The site on this target posed a problem of mixed chemistry: exposed strands and loops set acidic side chains beside arginines, small hydrophobic patches and open backbone groups. A binder had to cover the nonpolar parts without stranding the charges. The target was a thiamine pyrophosphate enzyme TPP-binding domain-containing protein from a Gammaproteobacteria bacterium, possibly just one domain of it.

Target sequence: MAAALQGAPEYVVCVDNKGYSASLELHKIYRSVPDVDAARDGDLRVVDESGEDYLFPSRMFEAINVPKRVHSAFQRAASL

Starting antibody Fv: VH: QVQLVQSGSEVKKPGASVTVSCKASGYNFTIHFIHWVRQAPGQGLEWIGWILPYFGDTNYGQKFEDRVSMTRETSISTAYMELRSLRSDDTAVYYCLTRFSRRSSLSDYWGQGTLVTVSS VL: DIQMTQSPSTLSASVGDRVTITCRASQTVDNGLAWYQQKPGKAPNILIYKASNLANGVPARFSGGGSGTEFTLTISGLQPDDFATYYCQQSYSSSYTFGQGTKVEIK

Co-folded model of the target and the binder:
Amino acid sequence: MAAALQGAPEYVVCVDNKGYSASLELHKIYRSVPDVDAARDGDLRVVDESGEDYLFPSRMFEAINVPKRVHSAFQRAASL
Amino acid sequence: QVQLVQSGSEVKKPGASVTVSCKASGYNFTIHFIHWVRQAPGQGLEWIGWILPYFGDTNYGQKFEDRVSMTRETSISTAYMELRSLRSDDTAVYYCLTRFSRRSSLSDYWGQGTLVTVSS
Amino acid sequence: DIQMTQSPSTLSASVGDRVTITCRASQTVDNGLAWYQQKPGKAPNILIYKASNLANGVPARFSGGGSGTEFTLTISGLQPDDFATYYCQQSYSSSYTFGQGTKVEIK
């Protein structure tokens, strides 16, 4: 239930992609953004490297903390 | 309701820089990507890059990586695209756009476009 | 970059016709394919996303098909409002690309 709180976790891992295997990759790490309305509906808004955001049921993800090297790898394609 | 309003047209000389602004209203600016696309007169569409306002992350088309910077100011819901070292073939209408995905629907919203003319 | 090639470049048809526009990718883009409509002097708007899903508010006479490297946009029962230029666009790679466009002219 931690993922249902405001301030959505920065990183999540997909632990279930049943019904979404074409768009949601099992065991892949995603970044998420806080979407208060989606959270009320039990959804998490995730973003990916393609420049798209998506809504998926929150139960499909588990929040994680990533090592600094992983965080840095996500930022290499980004401009601060 | 959802609206993207861009800054006005610009006339520039080769070698100069231009910044186009894109002010968003009617939605949560921070959580949706802003893409920038251009269209030269009589030509097709060309993607320049995107920014995700919440994190400030960007991704640029390879053609533009050395010359483009995308930024935003979340307090005024505004995205910016700077293109440097302008050439005559950068003459185009520049658009900002966003897309809203829901579980089974998607809408897009485009700015009105900004004409940038580069002439010697 | 993944090259997107549309055919035909120009298409003339009558109101009521069924028309099909084809988009070919130089390599697989899975289902990461969108279709846009653009009328003269206006910004484009999305019609189809992820190859076959109708965007919000788009009339049911529009449909998308295909996957991988070959995609189609079909307009069943062409209307006067459908006179426009159509672009496919892949979002599979990190560097998006558009097709060169197909202009649909009403006879």

All structures and binding effects were predicted in silico, not measured. Antibody residues are marked HC (heavy chain) or LC (light chain) and numbered sequentially along each chain; unmarked residues are the target's.

The first mutant combined HC Ile31 to Thr, LC Ser95 to Leu and LC Tyr96 to Arg. In CDR-H1 the isoleucine had rested against Val33, Asp35 and Arg45; in CDR-L3 the serine had no lasting contact, and the tyrosine hydrogen-bonded to the Ser50 backbone. Predicted affinity was much higher, and all three substitutions were carried forward. The pose shifted, with HC Thr31 against Asp35, LC Leu95 still unengaged, and LC Arg96 forming a salt bridge with Glu52 and a hydrogen bond to the Gly51 backbone. That charge pairing was a plausible cause, though it was not tested alone.

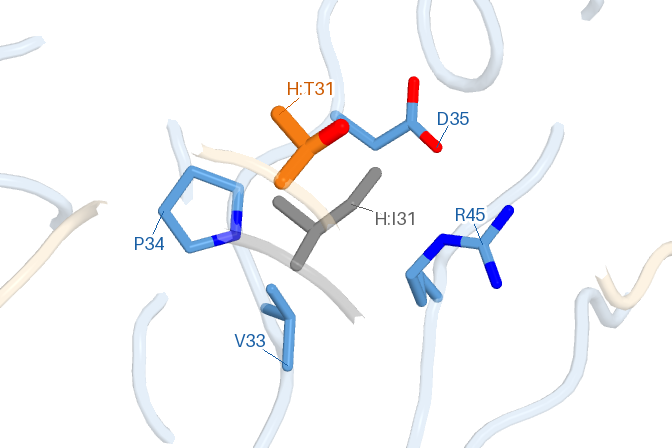
HC Ile31 to Thr near Val33, Asp35 and Arg45, with the old side chain gray, the new one orange and target residues blue. Only one of the repeated predictions is pictured each time, with dashes for its possible hydrogen bonds; a bond that most other predictions lack is treated as absent in the text.

HC Phe33 to Leu was paired with LC Ser94 to Asp. The phenylalanine had covered Val33, Val47 and Asp53, while the serine grazed Ala77 and Ala78. The pair was predicted to be severely damaging. No reliable complex emerged, perhaps because leucine could not fill the ring's space.

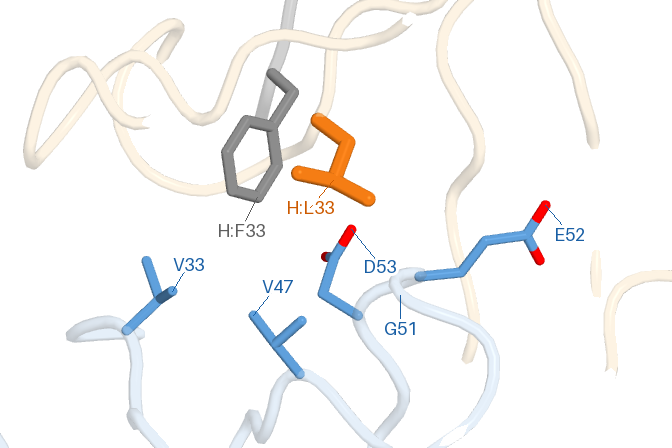
HC Phe33 to Leu among Val33, Val47 and Asp53.

Next came HC Trp50 to Gln, HC Ser101 to Tyr and LC Gly32 to Tyr. The tryptophan and glycine had only brushed Arg31 and Ser50, respectively, but the CDR-H3 serine hydrogen-bonded to Arg45 and the Asp53 backbone. Predicted affinity was far lower, and the placement became uncertain. A tyrosine may have been too large for the serine's polar niche.

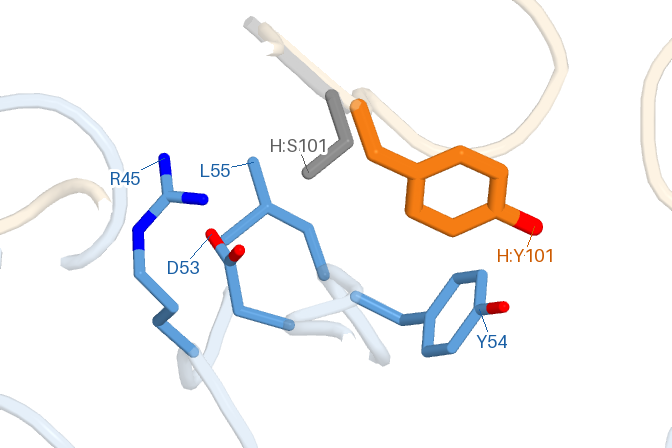
HC Ser101 to Tyr beside Arg45, Asp53 and Tyr54.

HC Arg99 to Tyr replaced a residue that formed salt bridges with Glu52 and Asp53, while HC Asn59 to Tyr and LC Leu95 to Arg changed residues without persistent contacts. This mutant was predicted to be highly damaging and gave no dependable pose. Losing a positive charge opposite the acidic strand was a likely contributor.

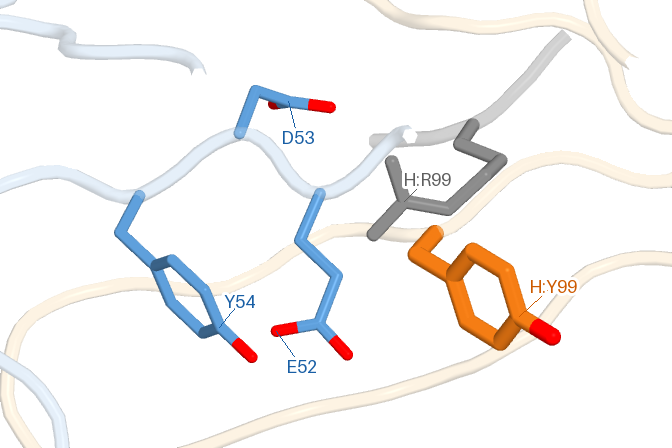
HC Arg99 to Tyr facing Glu52, Asp53 and Tyr54.

Another mutant carried HC Arg103 to Gly, LC Asn31 to Lys and LC Leu95 to Trp. The arginine had paired with Asp43 and lain along Leu55 and Pro57; the asparagine skimmed Ala22 and Ser50, and the leucine had no steady partner. Predicted affinity was much lower. The binding arrangement was unresolved, but glycine could have supplied neither the arginine's charge nor its packing.

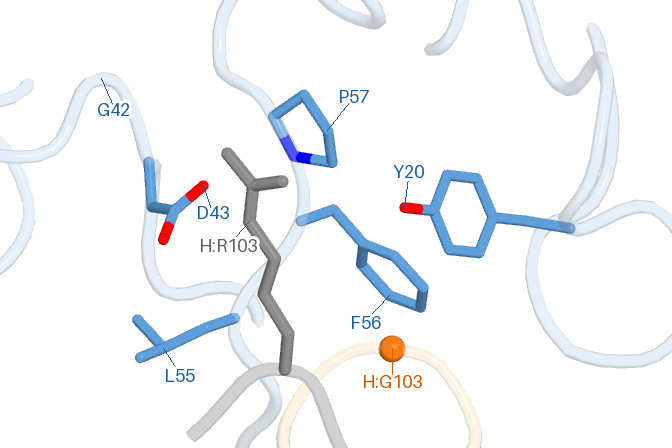
HC Arg103 to Gly near Asp43, Leu55 and Pro57.

HC Asp57 to Gly, HC Asn59 to Ser and LC Ser91 to Ala all shortened side chains. The aspartate had formed a salt bridge with Arg31, the asparagine was unengaged, and the serine hydrogen-bonded to the Ser50 backbone. Together they were predicted to be very damaging. No convincing pose was found, possibly because polar anchors vanished from both chains.

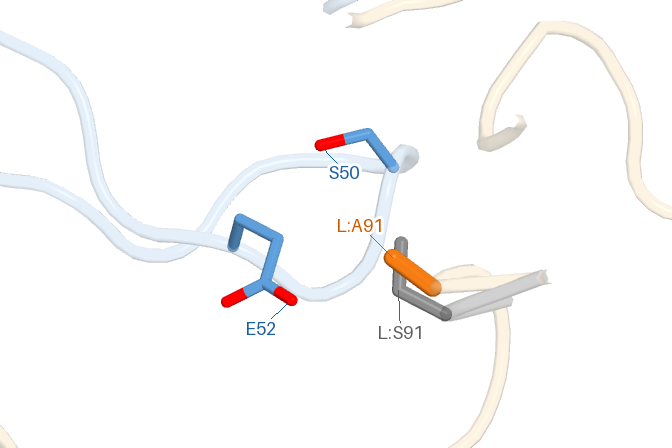
LC Ser91 to Ala near Ser50 and Glu52, with the mutant overlaid on the earlier design's pose.

HC Asn59 to Glu, LC Asn31 to Arg and LC Ser94 to Gln altered the periphery, where the first residue had no stable contact, the second brushed Ala22 and Ser50, and the third Ala77 and Ala78. Predicted affinity came out far lower, without a trustworthy pose. Such faint original contacts did not explain the loss.

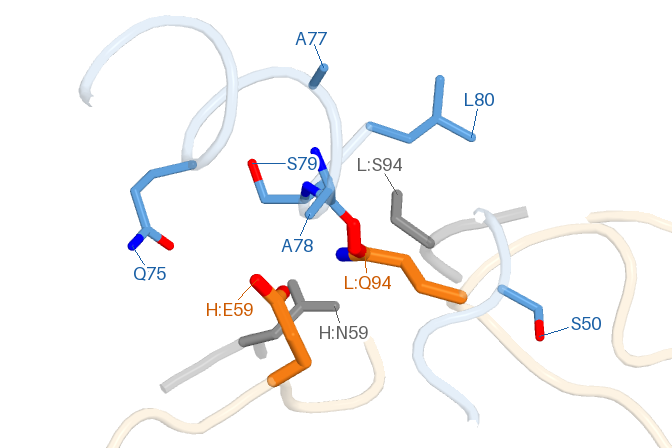
LC Ser94 to Gln and HC Asn59 to Glu, with Ser50, Gln75, Ala77 and Ala78.

HC Arg99 to Thr changed the partner of Glu52 and Asp53, alongside LC Tyr92 to Met at the edge of Glu49 and Ser50. The combination was predicted to be strongly damaging. Methionine kept the same light contacts, whereas threonine only grazed Asp53, pointing to the missing salt bridges as the likelier cause.

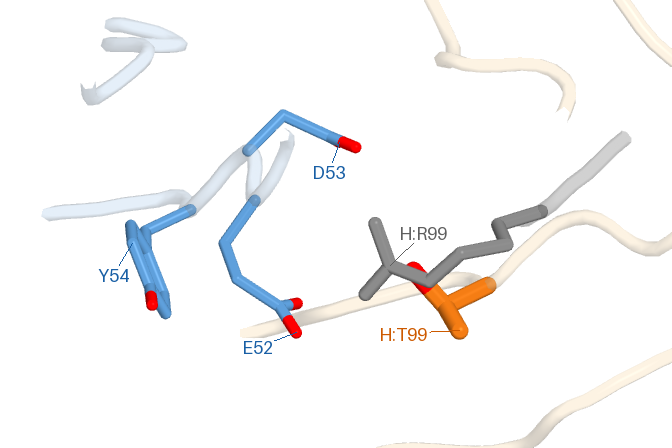
HC Arg99 to Thr opposite Glu52, Asp53 and Tyr54.

HC Tyr54 to Pro and LC Arg96 to His exchanged a ring resting on Pro34 and an arginine bonded to Gly51 and Glu52. Predicted affinity was markedly lower. Proline scarcely reached Val33, and histidine hydrogen-bonded to the Ser50 backbone instead. Shorter and mostly neutral, histidine was probably a poor match for Glu52, although the lost ring could also have mattered.

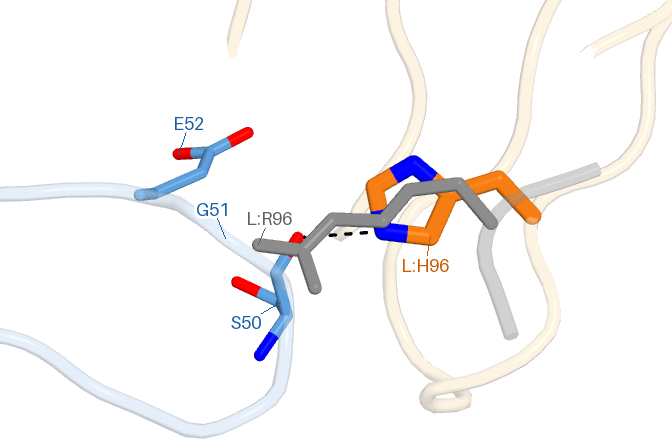
LC Arg96 to His beside Ser50, Gly51 and Glu52.

HC Tyr54 to Ile, HC Arg102 to Lys and the framework substitution LC Tyr49 to Arg involved residues lying against Pro34, Leu55 and the target's Tyr54, respectively. They were predicted to be heavily damaging. Isoleucine met Val33 and Pro34, lysine formed salt bridges with Asp41 and Asp43, and the new arginine reached Glu52. However, HC Arg99 lost its packing on Glu52 and its hydrogen bond to Tyr54, so the added charge pairs may have displaced better interactions.

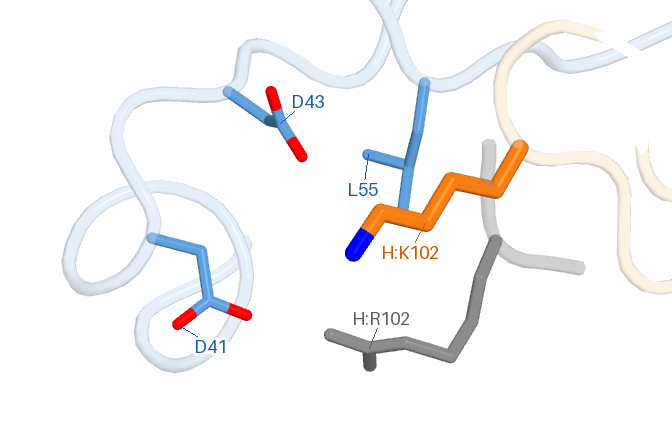
HC Arg102 to Lys with Asp41, Asp43 and Leu55.

HC Asp57 to Tyr, at the salt bridge with Arg31, came with HC Asn59 to Leu at an unengaged position and LC Gly32 to His just beside Ser50. Predicted affinity was again far lower. The complex could not be modelled reliably; as with glycine at HC position 57, leaving Arg31 unpaired may have contributed.

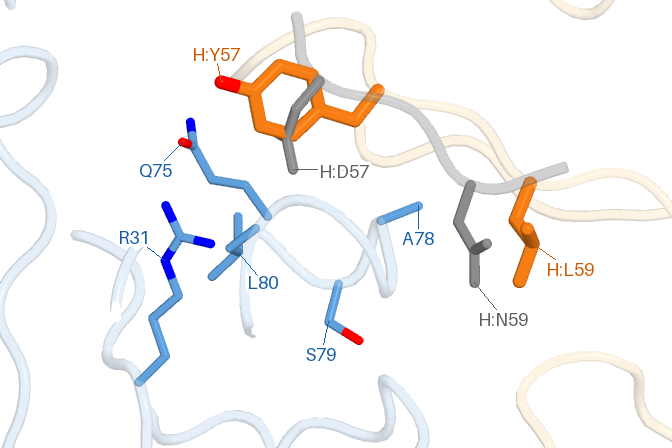
HC Asp57 to Tyr and HC Asn59 to Leu, with Arg31, Gln75 and Ala78.

Within CDR-H3, HC Phe100 to Ile changed a residue with no regular contact, and HC Arg102 to Gly one that leaned on Leu55. This mutant was predicted to be advantageous and became the best design so far. Isoleucine remained unengaged, but glycine made a backbone-to-backbone hydrogen bond with Leu55. Its flexibility may have let the loop settle against the strand, though the isoleucine could have helped shape the loop.

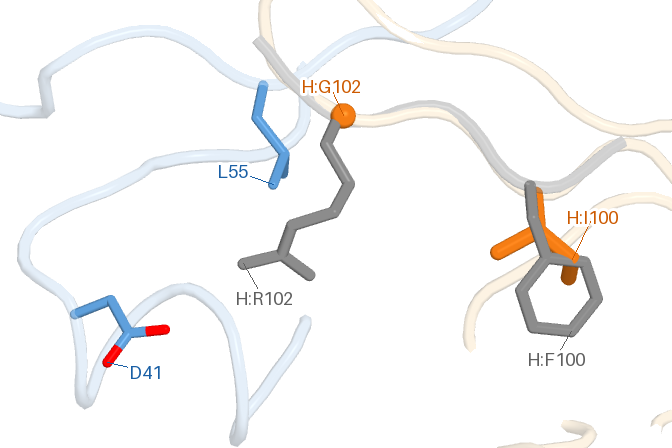
HC Arg102 to Gly and HC Phe100 to Ile near Asp41 and Leu55.

On that background came HC Arg103 to Phe, LC Gly32 to Arg and LC Ser94 to Thr. The arginine had engaged Asp43, Leu55 and Pro57, the glycine brushed Ser50, and the serine touched Ala78. Predicted affinity was much lower. Phenylalanine spread across Tyr20, Leu55, Phe56 and Pro57, LC Arg32 paired with Asp48, and threonine met Glu49. The pose shifted and HC Phe33 left Val33 and Asp53, suggesting that the new contacts did not repay this disruption and the lost Asp43 salt bridge.

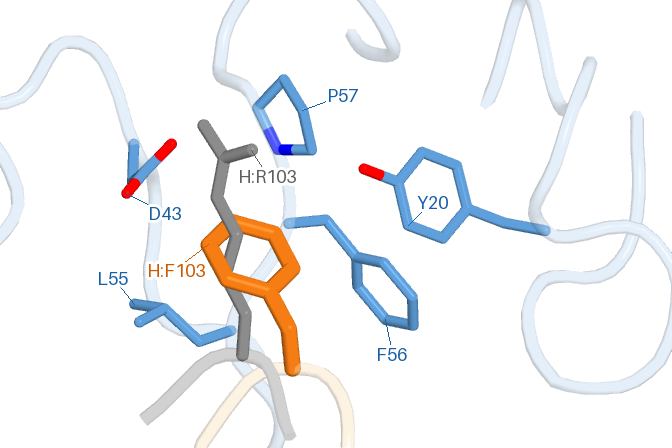
HC Arg103 to Phe among Tyr20, Asp43, Leu55, Phe56 and Pro57.

HC Leu52 to Tyr and HC Tyr54 to Phe changed the CDR-H2 residues on Val33 and Pro34, together with LC Gly32 to Asn near Ser50. The set was predicted to be very damaging. Each replacement met the same partner, but HC Phe33 lost Val33 and HC Phe55 lost Pro34. The bulkier HC Tyr52 may have crowded these neighbours.

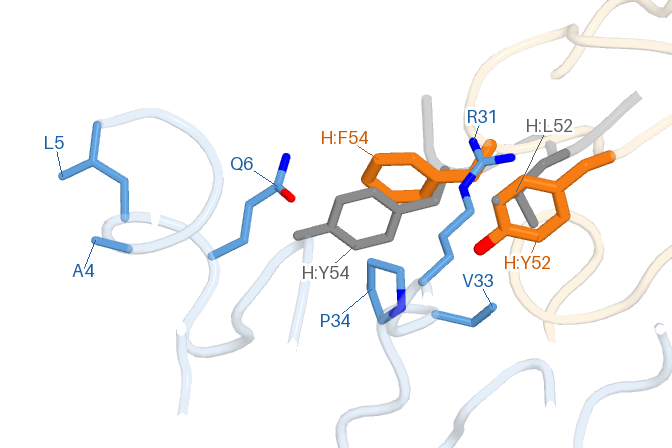
HC Tyr54 to Phe and HC Leu52 to Tyr near Arg31, Val33 and Pro34.

HC His32 to Tyr, HC Ser101 to Thr and LC Asp30 to Ser were tried together. The histidine had only skirted Arg45 and Asp53, the serine hydrogen-bonded to both, and the aspartate sat near the like-charged Glu49. Predicted affinity was higher, and all three were kept. Tyrosine hydrogen-bonded to Arg45 and lay against it, threonine preserved the serine's bonds, and HC Phe55 gained Gly7 and Ala8. Better coverage of Arg45 and relief of repulsion at Glu49 could both have helped.

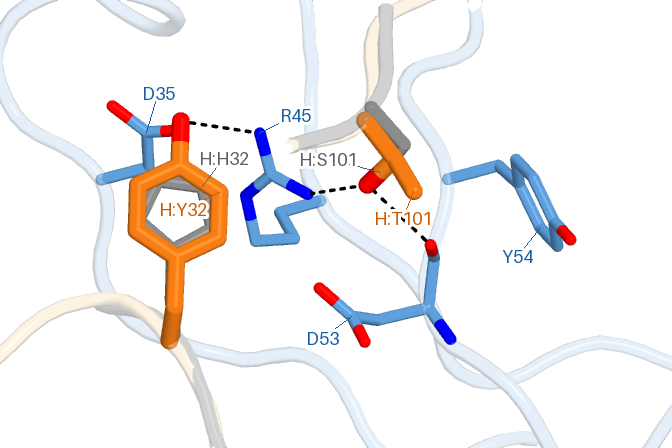
HC Ser101 to Thr and HC His32 to Tyr beside Arg45, Asp53 and Tyr54.

HC Arg99 to Asp, HC Gly102 to Pro and LC Ser94 to His replaced the partner of Glu52, the residue bonded to the Leu55 backbone, and a serine grazing Ala77 and Ala78. The result was predicted to be severely damaging, with no credible pose. Aspartate would probably have repelled Glu52, and proline, rigid and lacking an amide hydrogen, may have spoiled the backbone pairing.

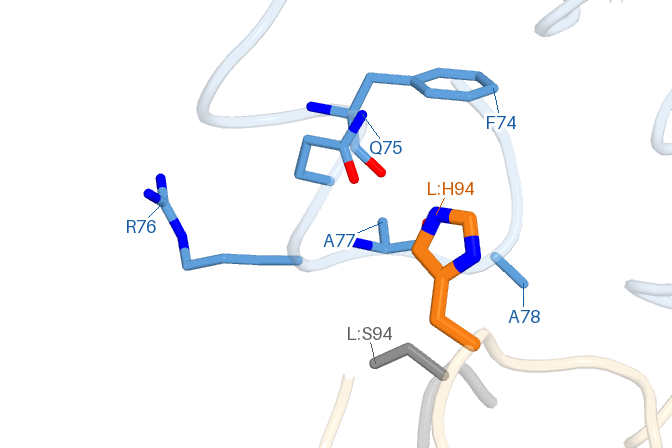
LC Ser94 to His near Gln75, Ala77 and Ala78, with the mutant overlaid on the earlier design's pose.

The best design overall carried HC Thr31, Tyr32, Ile100, Thr101 and Gly102, with LC Ser30, Leu95 and Arg96. Its predicted affinity was much higher than the starting antibody's, and its interface was modelled with confidence.

Final sequence: VH: QVQLVQSGSEVKKPGASVTVSCKASGYNFTTYFIHWVRQAPGQGLEWIGWILPYFGDTNYGQKFEDRVSMTRETSISTAYMELRSLRSDDTAVYYCLTRITGRSSLSDYWGQGTLVTVSS VL: DIQMTQSPSTLSASVGDRVTITCRASQTVSNGLAWYQQKPGKAPNILIYKASNLANGVPARFSGGGSGTEFTLTISGLQPDDFATYYCQQSYSSLRTFGQGTKVEIK

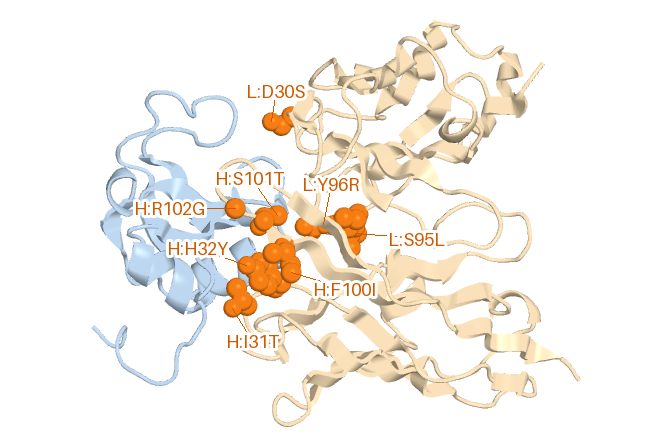
The whole final complex, with the target pale blue, the binder pale orange and side chains that differ from the start as orange spheres.

The predictions favored charges placed opposite specific partners: HC Arg99 and LC Arg96 at Glu52, HC Arg103 at Asp43, LC Lys50 at Asp48, and HC Asp57 at Arg31. They favored small residues along the target's backbone, with a hydroxyl at HC 101 for Arg45 and Asp53, another at LC 91 for Ser50, and glycine at HC 102 beside Leu55. Aromatic rings suited HC 32 against Arg45, and HC 33, 54 and 55 over the patch around Val33 and Pro34.

The predictions disfavored removing those charges, enlarging LC Gly32 or HC Leu52, putting a ring at HC 101 or proline at HC 102, and possibly leaving an acid near Glu49. Extra salt bridges did not rescue mutants that disturbed existing contacts. Because every mutant combined substitutions, these preferences remained inferences about the individual positions.